A binder for this site on the DUF2867 domain-containing protein from Actinomycetes has to grip a surface made mostly of β-strands, where aliphatic and aromatic side chains lie among polar groups and adjoining loops. The chemical problem is to cover the nonpolar surface without burying polar atoms that lack a partner.

The target sequence is: MADPDYTDLFILPTDATSAGTPHQWARAALDDVAGRAGQFIWRVLLGLRLSSRRSPTHIAGWPIVGSGENWLVLQARSWMLTGNLVIYVDATQCALATVIRYDRRIAEPIWNTLSAKHRSLAPALLRDAWAVVHH

The starting binder is a nanobody with the sequence: EVQLVESGGGLVQAGGSLRLSCAASGRNNLILAMGWFRQAPGKERTFVARIKMFEDGTYYADSVKGRFTISRDNAKNTVYLQMNSLKPEDTAIYYCAANVLREDSKRPPYWGQGTQVTVSS

A model of the two together, with the target as the first chain:
Amino acid sequence: MADPDYTDLFILPTDATSAGTPHQWARAALDDVAGRAGQFIWRVLLGLRLSSRRSPTHIAGWPIVGSGENWLVLQARSWMLTGNLVIYVDATQCALATVIRYDRRIAEPIWNTLSAKHRSLAPALLRDAWAVVHH
Amino acid sequence: EVQLVESGGGLVQAGGSLRLSCAASGRNNLILAMGWFRQAPGKERTFVARIKMFEDGTYYADSVKGRFTISRDNAKNTVYLQMNSLKPEDTAIYYCAANVLREDSKRPPYWGQGTQVTVSS
């Protein structure tokens, strides 16, 4: 994450009564909303090495590599890139950042193809995750 | 717009300690790293310390290693610089800086107004 090749950030404004933890938001977004389509993109199209079993140290197969009261970092590696997902939650917002390092040159054109779709879907992902967290 | 507000500067005797704080505020951003630079009278601004907000990583200028400690509180978007064993040569204006991710993909370095630290012998 120190020297990323690609970054984006999406923010859903929330009110002061937002009750979710970053873990709850991550599960809602990645397990409930992204679901099997997300797993296909991550495992098959990007080749990310994700756990196949649920675990308290993983969300949607992504290893948790850092956390605090209002933030969470997920990191997974493939043969060509390292992907980081940062979830940050406070009284006014839920933020999702995607931070990627290309470990091989081929990763850039592959991610360029997929990232436009990712950027088009991320706002709805956050809105739908909000509904899950507060349902 | 990200705003950085430093505090904790002042006058201290050599050998003493000070703790600087820098709080970041603003919407529609995520702060990836924060740090401190300093500028002594008549000299260029120089690096002091940096911390990564969402991964392990602290870095110090050689002149402050072992004496200064940078730490963070991600919940408050705040970093701290604990300055121990202060020397007259540490006298400078200390500036907070941040590496900020924004939705619009602009990434200028952001700077605070600075806080004066004066170490008397």

All structures and binding outcomes described here are computed, and none is measured. Numbering is sequential along each chain and follows no antibody scheme. Mutations are always in the binder, and each mutant is compared with the baseline, the best design up to that point.

The first mutant changes leucine 30 to isoleucine in CDR1 and arginine 107 to isoleucine in CDR3. Leu30 rests on target Leu9, Val86 and Tyr88, while Arg107 only grazes target Thr7. The pair is predicted to be harmless but brings no gain, and is not kept. Ile30 no longer reaches target Val86, and binder Glu103 loses a hydrogen bond to the backbone of target Ile11. New contacts, from Ile107 to target Pro4 and from binder Asn28 to target Ile11, may offset these losses.

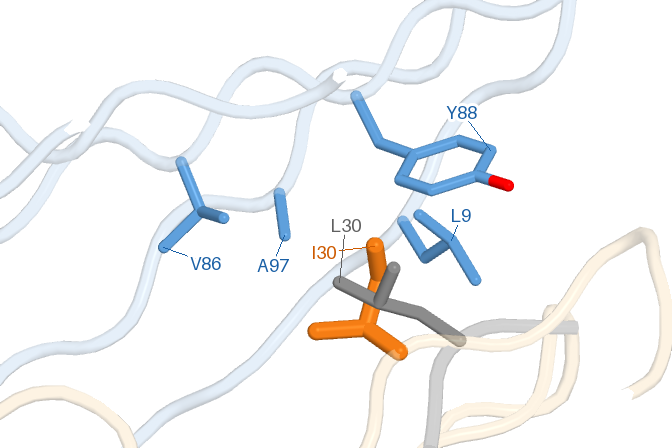
Leucine 30 to isoleucine, with the old side chain in gray, the new one in orange, and target Leu9, Val86, Tyr88 and Ala97 in blue. In every panel, a dashed line is a polar contact in that particular model; the description keeps to bonds found in a majority of the models.

Leucine 30 to phenylalanine is next paired with leucine 101 to proline. Both leucines touch target Leu9, and Leu101, in CDR3, also meets target Thr7. This mutant comes out behind in the prediction. It has no reliable bound structure, so the cause is uncertain, though a rigid ring could crowd the strands and proline could distort CDR3.

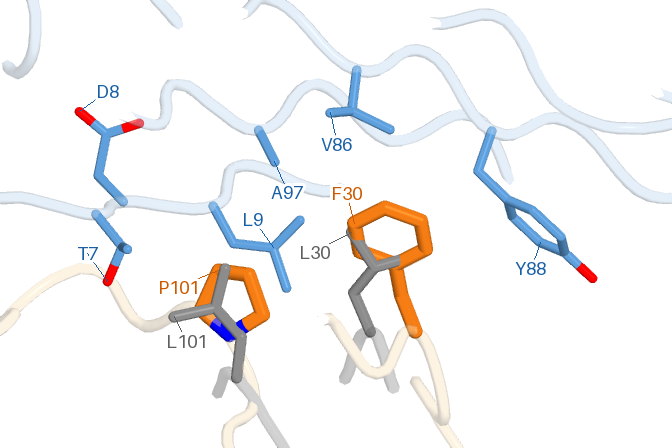
Leucine 30 to phenylalanine and leucine 101 to proline, near target Thr7, Leu9, Val86 and Tyr88.

Another mutant combines phenylalanine 54 to methionine with arginine 107 to tyrosine. Phe54, in CDR2, lies against target Trp71, Val73 and Val86, whereas Arg107 sits at the margin by target Thr7. The combination is predicted to weaken binding. The binder cannot be placed with confidence. Losing a flat ring from a nonpolar patch is a plausible cost, but neither mutation is isolated.

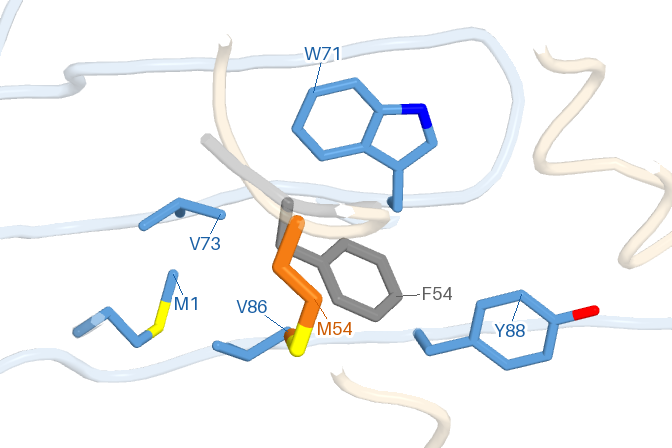
Phenylalanine 54 to methionine, laid onto the earlier design's pose, with target Trp71, Val73, Val86 and Tyr88.

Asparagine 28 to arginine alters a CDR1 residue that brushes target Leu9, Ile11 and Gln93. The mutation is predicted to strengthen binding greatly, and it enters the baseline. Arg28 itself adds only a light touch on target Pro13. The firmer gains lie elsewhere: binder Phe54 meets target Tyr88, framework Asn77 hydrogen-bonds to the same tyrosine, and binder Arg107 settles against target Thr7. The long side chain may therefore act by adjusting how the whole nanobody sits.

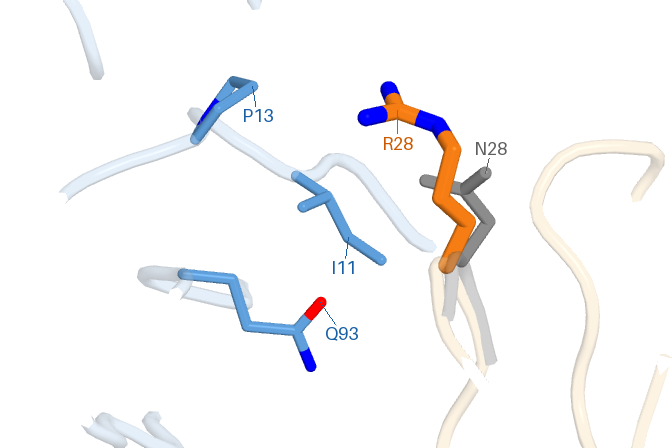
Asparagine 28 to arginine, beside target Ile11, Pro13 and Gln93.

Arginine 28 to serine then places a small polar group where arginine skims target Leu9, Ile11, Pro13 and Gln93. In the prediction, this mutant comes out far behind. Ser28 falls short of Pro13, and the contacts with target Tyr88 and Thr7 that arrived with arginine disappear. The reversal supports an indirect role for Arg28, which stays.

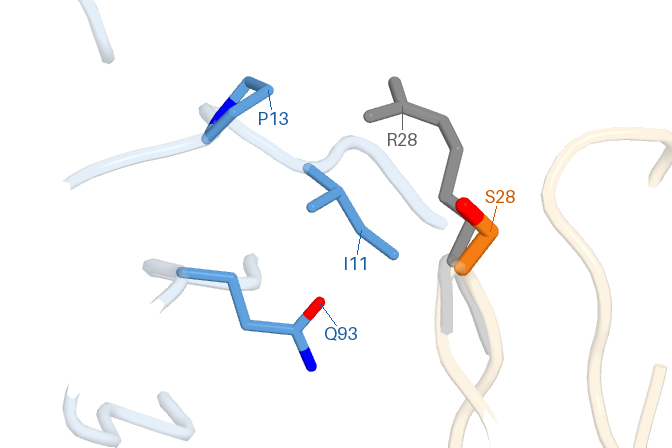
Arginine 28 to serine, beside target Ile11, Pro13 and Gln93.

Serine 105 to glycine removes the side chain of a CDR3 residue that hydrogen-bonds to the backbone of target Thr7. Predicted binding is essentially unchanged, and the baseline keeps serine. Gly105 makes no lasting contact, while binder Lys52 gains one with target Ala2. The lost bond seems to be worth little, perhaps because water can replace it.

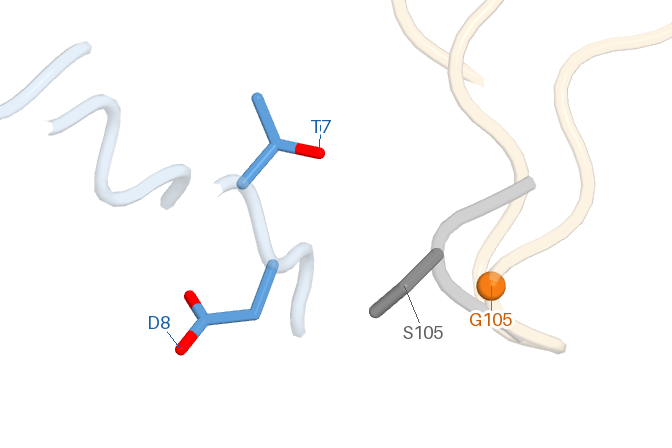
Serine 105 to glycine, with target Thr7 and Asp8.

Asparagine 29 to methionine comes together with glutamate 103 to valine. Asn29 lightly touches target Leu9, Ile11 and Gln93, and Glu103 lies along Leu9 and Ile11 while bonding to the Ile11 backbone. These mutations are predicted to impair binding severely. No dependable pose emerges. Valine lacks both the reach and the carboxylate of glutamate, which could matter, although Met29 may also contribute.

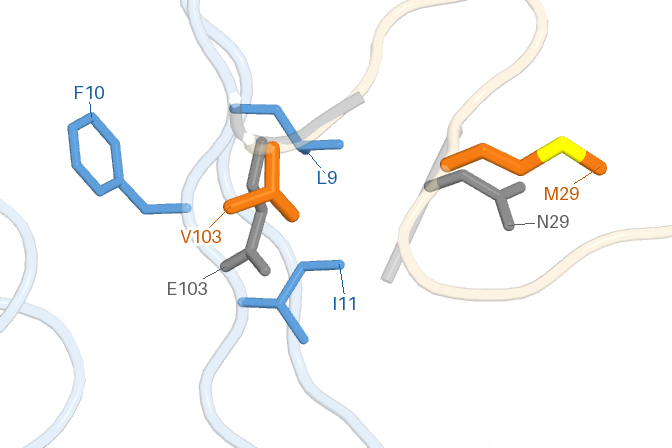
Glutamate 103 to valine and asparagine 29 to methionine, with target Leu9, Phe10 and Ile11.

A triple mutant carries arginine 28 to methionine, phenylalanine 54 to leucine and tyrosine 59 to isoleucine. Arg28 skims the region around target Ile11, Phe54 covers target Trp71, Val86 and Tyr88, and Tyr59 has no persistent partner on the target. The mutant comes out far behind in the prediction. Its placement is unresolved, but the result fits the earlier setbacks in mutants lacking Arg28 or Phe54.

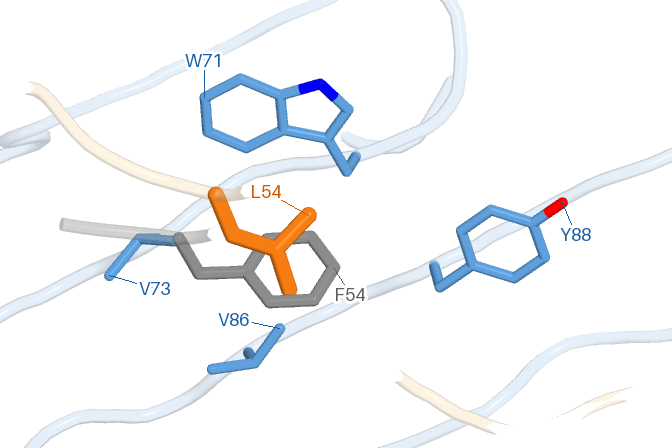
Phenylalanine 54 to leucine, among target Trp71, Val73, Val86 and Tyr88.

Lysine 52 to glutamate reverses the charge of a CDR2 residue that just reaches target Met1. The change is predicted to be harmful. Glu52 remains in marginal contact, and hydrogen bonds are lost from binder Asn77 to target Tyr88 and from binder Ser105 to target Thr7. One possibility is that a new carboxylate close to binder Glu55 unsettles the loop.

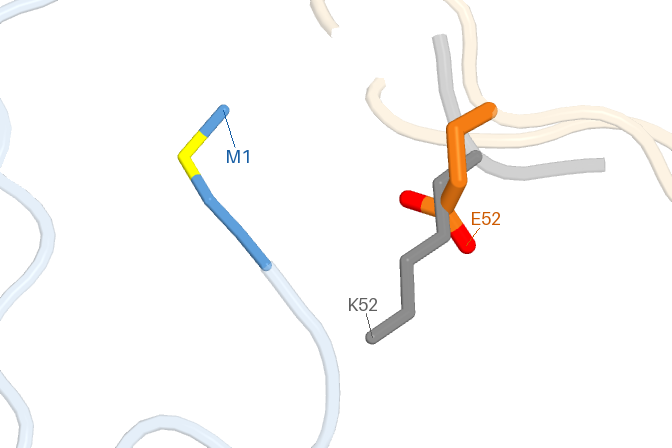
Lysine 52 to glutamate, next to target Met1.

In CDR1, arginine 27 to threonine is combined with asparagine 29 to arginine. Both old residues are peripheral, Arg27 near target Thr92 and Asn29 near target Leu9, Ile11 and Gln93. Binding is predicted to weaken. The replacements also touch only lightly, but binder Leu101 and Arg107 lose their packing against target Thr7. Moving the charge along CDR1 may thus shift the seating of CDR3.

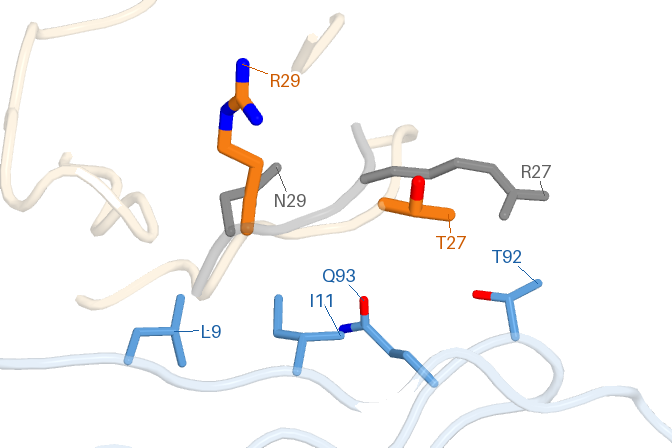
Asparagine 29 to arginine and arginine 27 to threonine, with target Leu9, Ile11, Thr92 and Gln93.

The next mutant joins asparagine 29 to phenylalanine, lysine 52 to glutamate and glutamate 55 to tryptophan. Asn29 grazes the area around target Ile11, Lys52 grazes target Met1, and Glu55 leans on Met1. Together they are predicted to improve binding, and all three enter the baseline. Trp55 spreads over target Met1, Val73, Asn84, Val86 and Val99 and hydrogen-bonds to Asn84. Glu52 now lies against Met1 and bonds to the backbone of target Met1 and Ala2, while Phe29 stays peripheral. The hydrogen bonds of binder Asn77 and Ser105 are again lost.

An indole suits such a patch, offering a broad nonpolar face and a hydrogen-bond donor. Removing the charge at position 55 may also explain why Glu52, unfavorable alone, is accommodated here. The gain cannot be assigned to any one mutation.

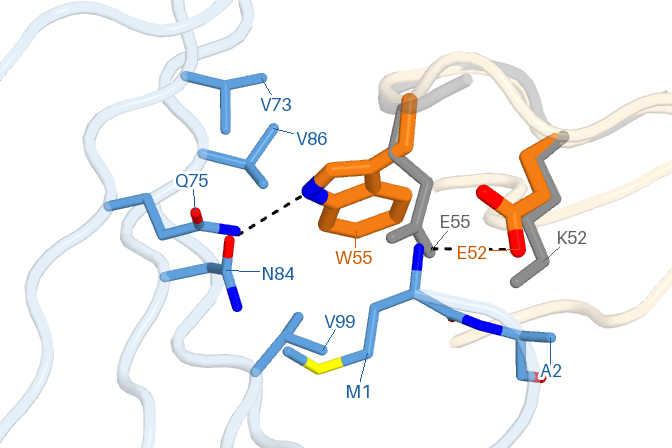
Glutamate 55 to tryptophan and lysine 52 to glutamate, with target Met1, Ala2, Val73, Asn84, Val86 and Val99.

Leucine 30 to methionine puts a longer, unbranched side chain where leucine contacts target Leu9, Val86 and Tyr88. The mutant comes out level in the prediction and is not adopted. Met30 keeps Leu9 and Val86 but gives up Tyr88 for target Ala95 and Ala97, apparently an even exchange of nonpolar surface.

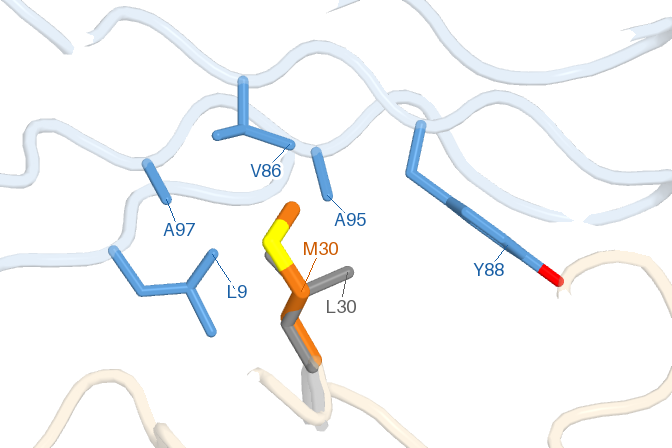
Leucine 30 to methionine, with target Leu9, Val86, Tyr88, Ala95 and Ala97.

Glutamate 52 to lysine and tryptophan 55 to glutamate restore the original CDR2, accompanied by serine 105 to glycine. Glu52 holds the target's N-terminal backbone, Trp55 covers the patch around target Val86, and Ser105 by now has no stable contact. This set is predicted to be very harmful. Lys52 touches target Met1 without the hydrogen bonds, Glu55 has no steady partner, and Gly105 hardly reaches target Thr7. Since glycine was tolerated earlier, the CDR2 reversions are the likelier cause.

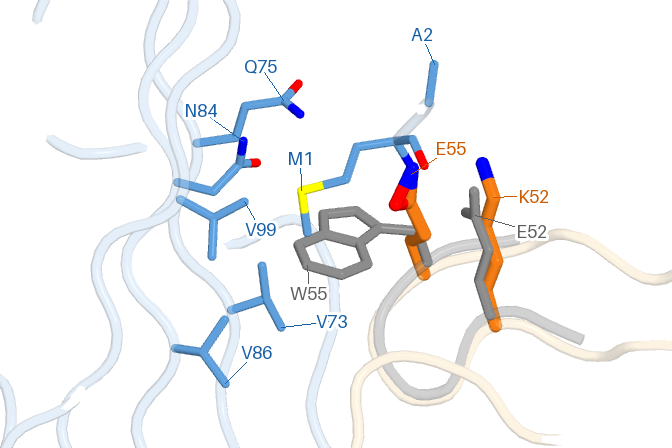
Tryptophan 55 to glutamate and glutamate 52 to lysine, with target Met1, Ala2, Val73, Asn84, Val86 and Val99.

Leucine 101 to phenylalanine and arginine 102 to serine change adjacent CDR3 residues. Leu101 bridges target Thr7 and Leu9, and Arg102 brushes Leu9. The pair is predicted to impair binding. Phe101 retains only Thr7, and Ser102 remains marginal. Packing is also lost between binder Arg28 and target Ile11, binder Leu30 and target Val86, and binder Glu103 and target Leu9. The ring may fit poorly enough to displace its neighbors, though an effect of serine is not excluded.

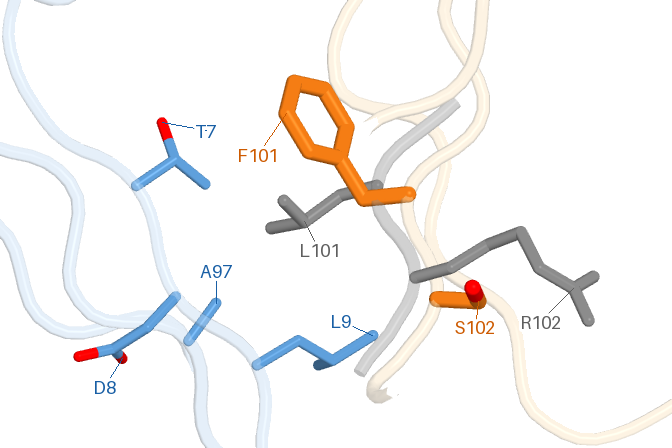
Leucine 101 to phenylalanine and arginine 102 to serine, with target Thr7, Asp8, Leu9 and Ala97.

Tryptophan 55 to glutamine is tested with arginine 102 to tryptophan and glutamate 103 to valine. Trp55 occupies the patch around target Asn84 and Val86, Arg102 is at the edge of target Leu9, and Glu103 runs along target Leu9, Phe10 and Ile11 with its bond to the backbone. Binding is predicted to weaken sharply. There is no trustworthy pose to inspect, but removing well-engaged side chains from two loops at once is a likely reason.

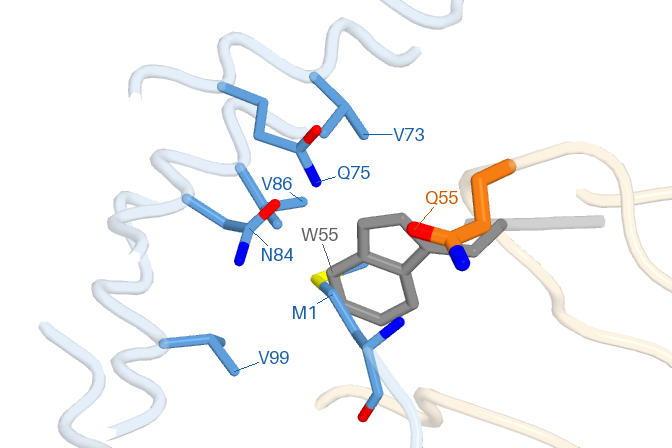
Tryptophan 55 to glutamine, with target Met1, Val73, Gln75, Asn84, Val86 and Val99.

Glutamate 52 to lysine and tryptophan 55 to glutamate recur, now with glutamate 103 to arginine. The old residues hydrogen-bond to the target's N-terminal backbone, its Asn84 and its Ile11 backbone, respectively. The prediction puts this mutant far behind. Its bound geometry is uncertain, and because the same CDR2 reversions already fared badly with Glu103 intact, the result says little about Arg103.

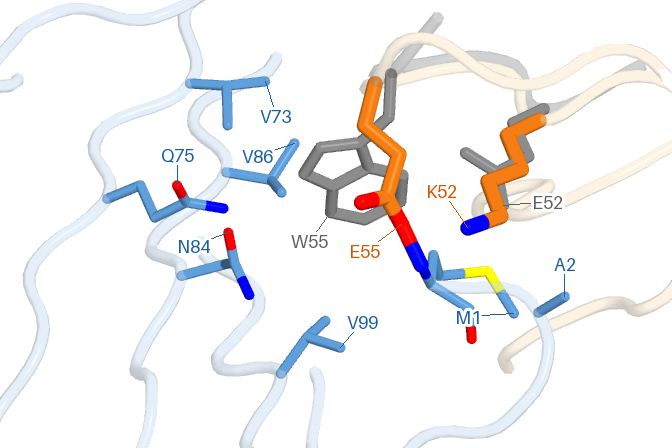
Tryptophan 55 to glutamate and glutamate 52 to lysine, near target Met1, Ala2, Asn84 and Val86.

Leucine 30 to methionine and serine 105 to glycine are then combined. Leu30 sits on target Leu9, Val86 and Tyr88, and Ser105 lacks a steady partner. This mutant comes out ahead in the prediction and becomes the baseline. Met30 again reaches target Leu9, Val86, Ala95 and Ala97, while both the Gly105 backbone and binder Arg107 hydrogen-bond to target Thr7. Methionine alone made no difference on the same baseline, so glycine appears to contribute, perhaps by letting CDR3 bend toward Thr7. Glycine alone was neutral on an earlier baseline, which suggests that its value depends on the surrounding sequence.

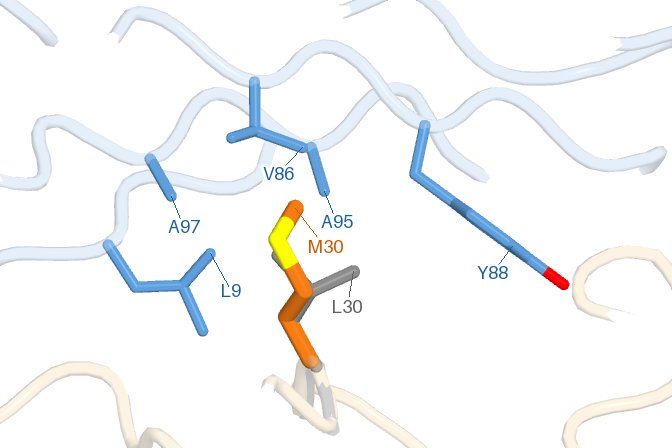
Leucine 30 to methionine, among target Leu9, Val86, Tyr88, Ala95 and Ala97.

Leucine 101 to histidine introduces a polar ring where leucine spans target Thr7 and Leu9. The mutation is predicted to weaken binding and is not kept. His101 contacts Thr7 but not Leu9, just as Phe101 did. Because rings of different polarity lose the same contact, the shape of leucine probably matters.

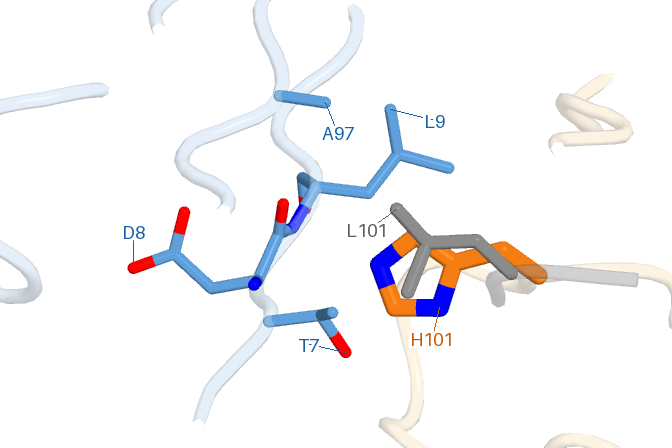
Leucine 101 to histidine, with target Thr7, Asp8, Leu9 and Ala97.

The best design overall differs from the start by Arg28, Phe29, Met30, Glu52, Trp55 and Gly105. It comes out far ahead of the starting nanobody in the prediction, and its interface is modelled with confidence.

Its sequence is: EVQLVESGGGLVQAGGSLRLSCAASGRRFMILAMGWFRQAPGKERTFVARIEMFWDGTYYADSVKGRFTISRDNAKNTVYLQMNSLKPEDTAIYYCAANVLREDGKRPPYWGQGTQVTVSS

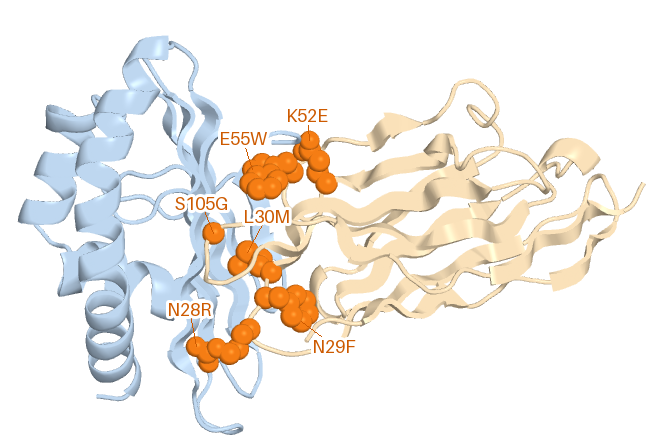
The whole final complex, with the target in pale blue, the binder in pale orange and the side chains that differ from the start as orange spheres.

The predictions favor a binder that covers the nonpolar faces of the strands with well-fitted side chains. In CDR2, this means Phe54 against target Trp71, Val73, Val86 and Tyr88, and Trp55 over target Met1, Val86 and Val99 with a hydrogen bond to target Asn84. Around target Leu9, they favor aliphatic residues, namely leucine at binder position 101 and methionine or leucine at position 30. Binder Arg28, which finally rests on target Ile11, gives the clearest predicted gain from a single mutation, whereas Phe29 has no demonstrated role of its own.

The favored polar contacts often involve the target's backbone. Binder Glu52, in the company of Trp55, engages target Met1 and Ala2, with binder Arg50 also bonding to Ala2. Binder Gly105 and Arg107 hold target Thr7, binder Glu103 lies along target Leu9 and Ile11, and the backbone of framework Asn74 and Ala75 bonds to target Tyr88. In the binder, the predictions disfavor serine at 28, histidine at 101, and glutamate at 52 while Glu55 remains. Other rings at 101 and replacements for Phe54, Trp55 or Glu103 also appear best avoided, although that evidence comes only from mutants with several changes.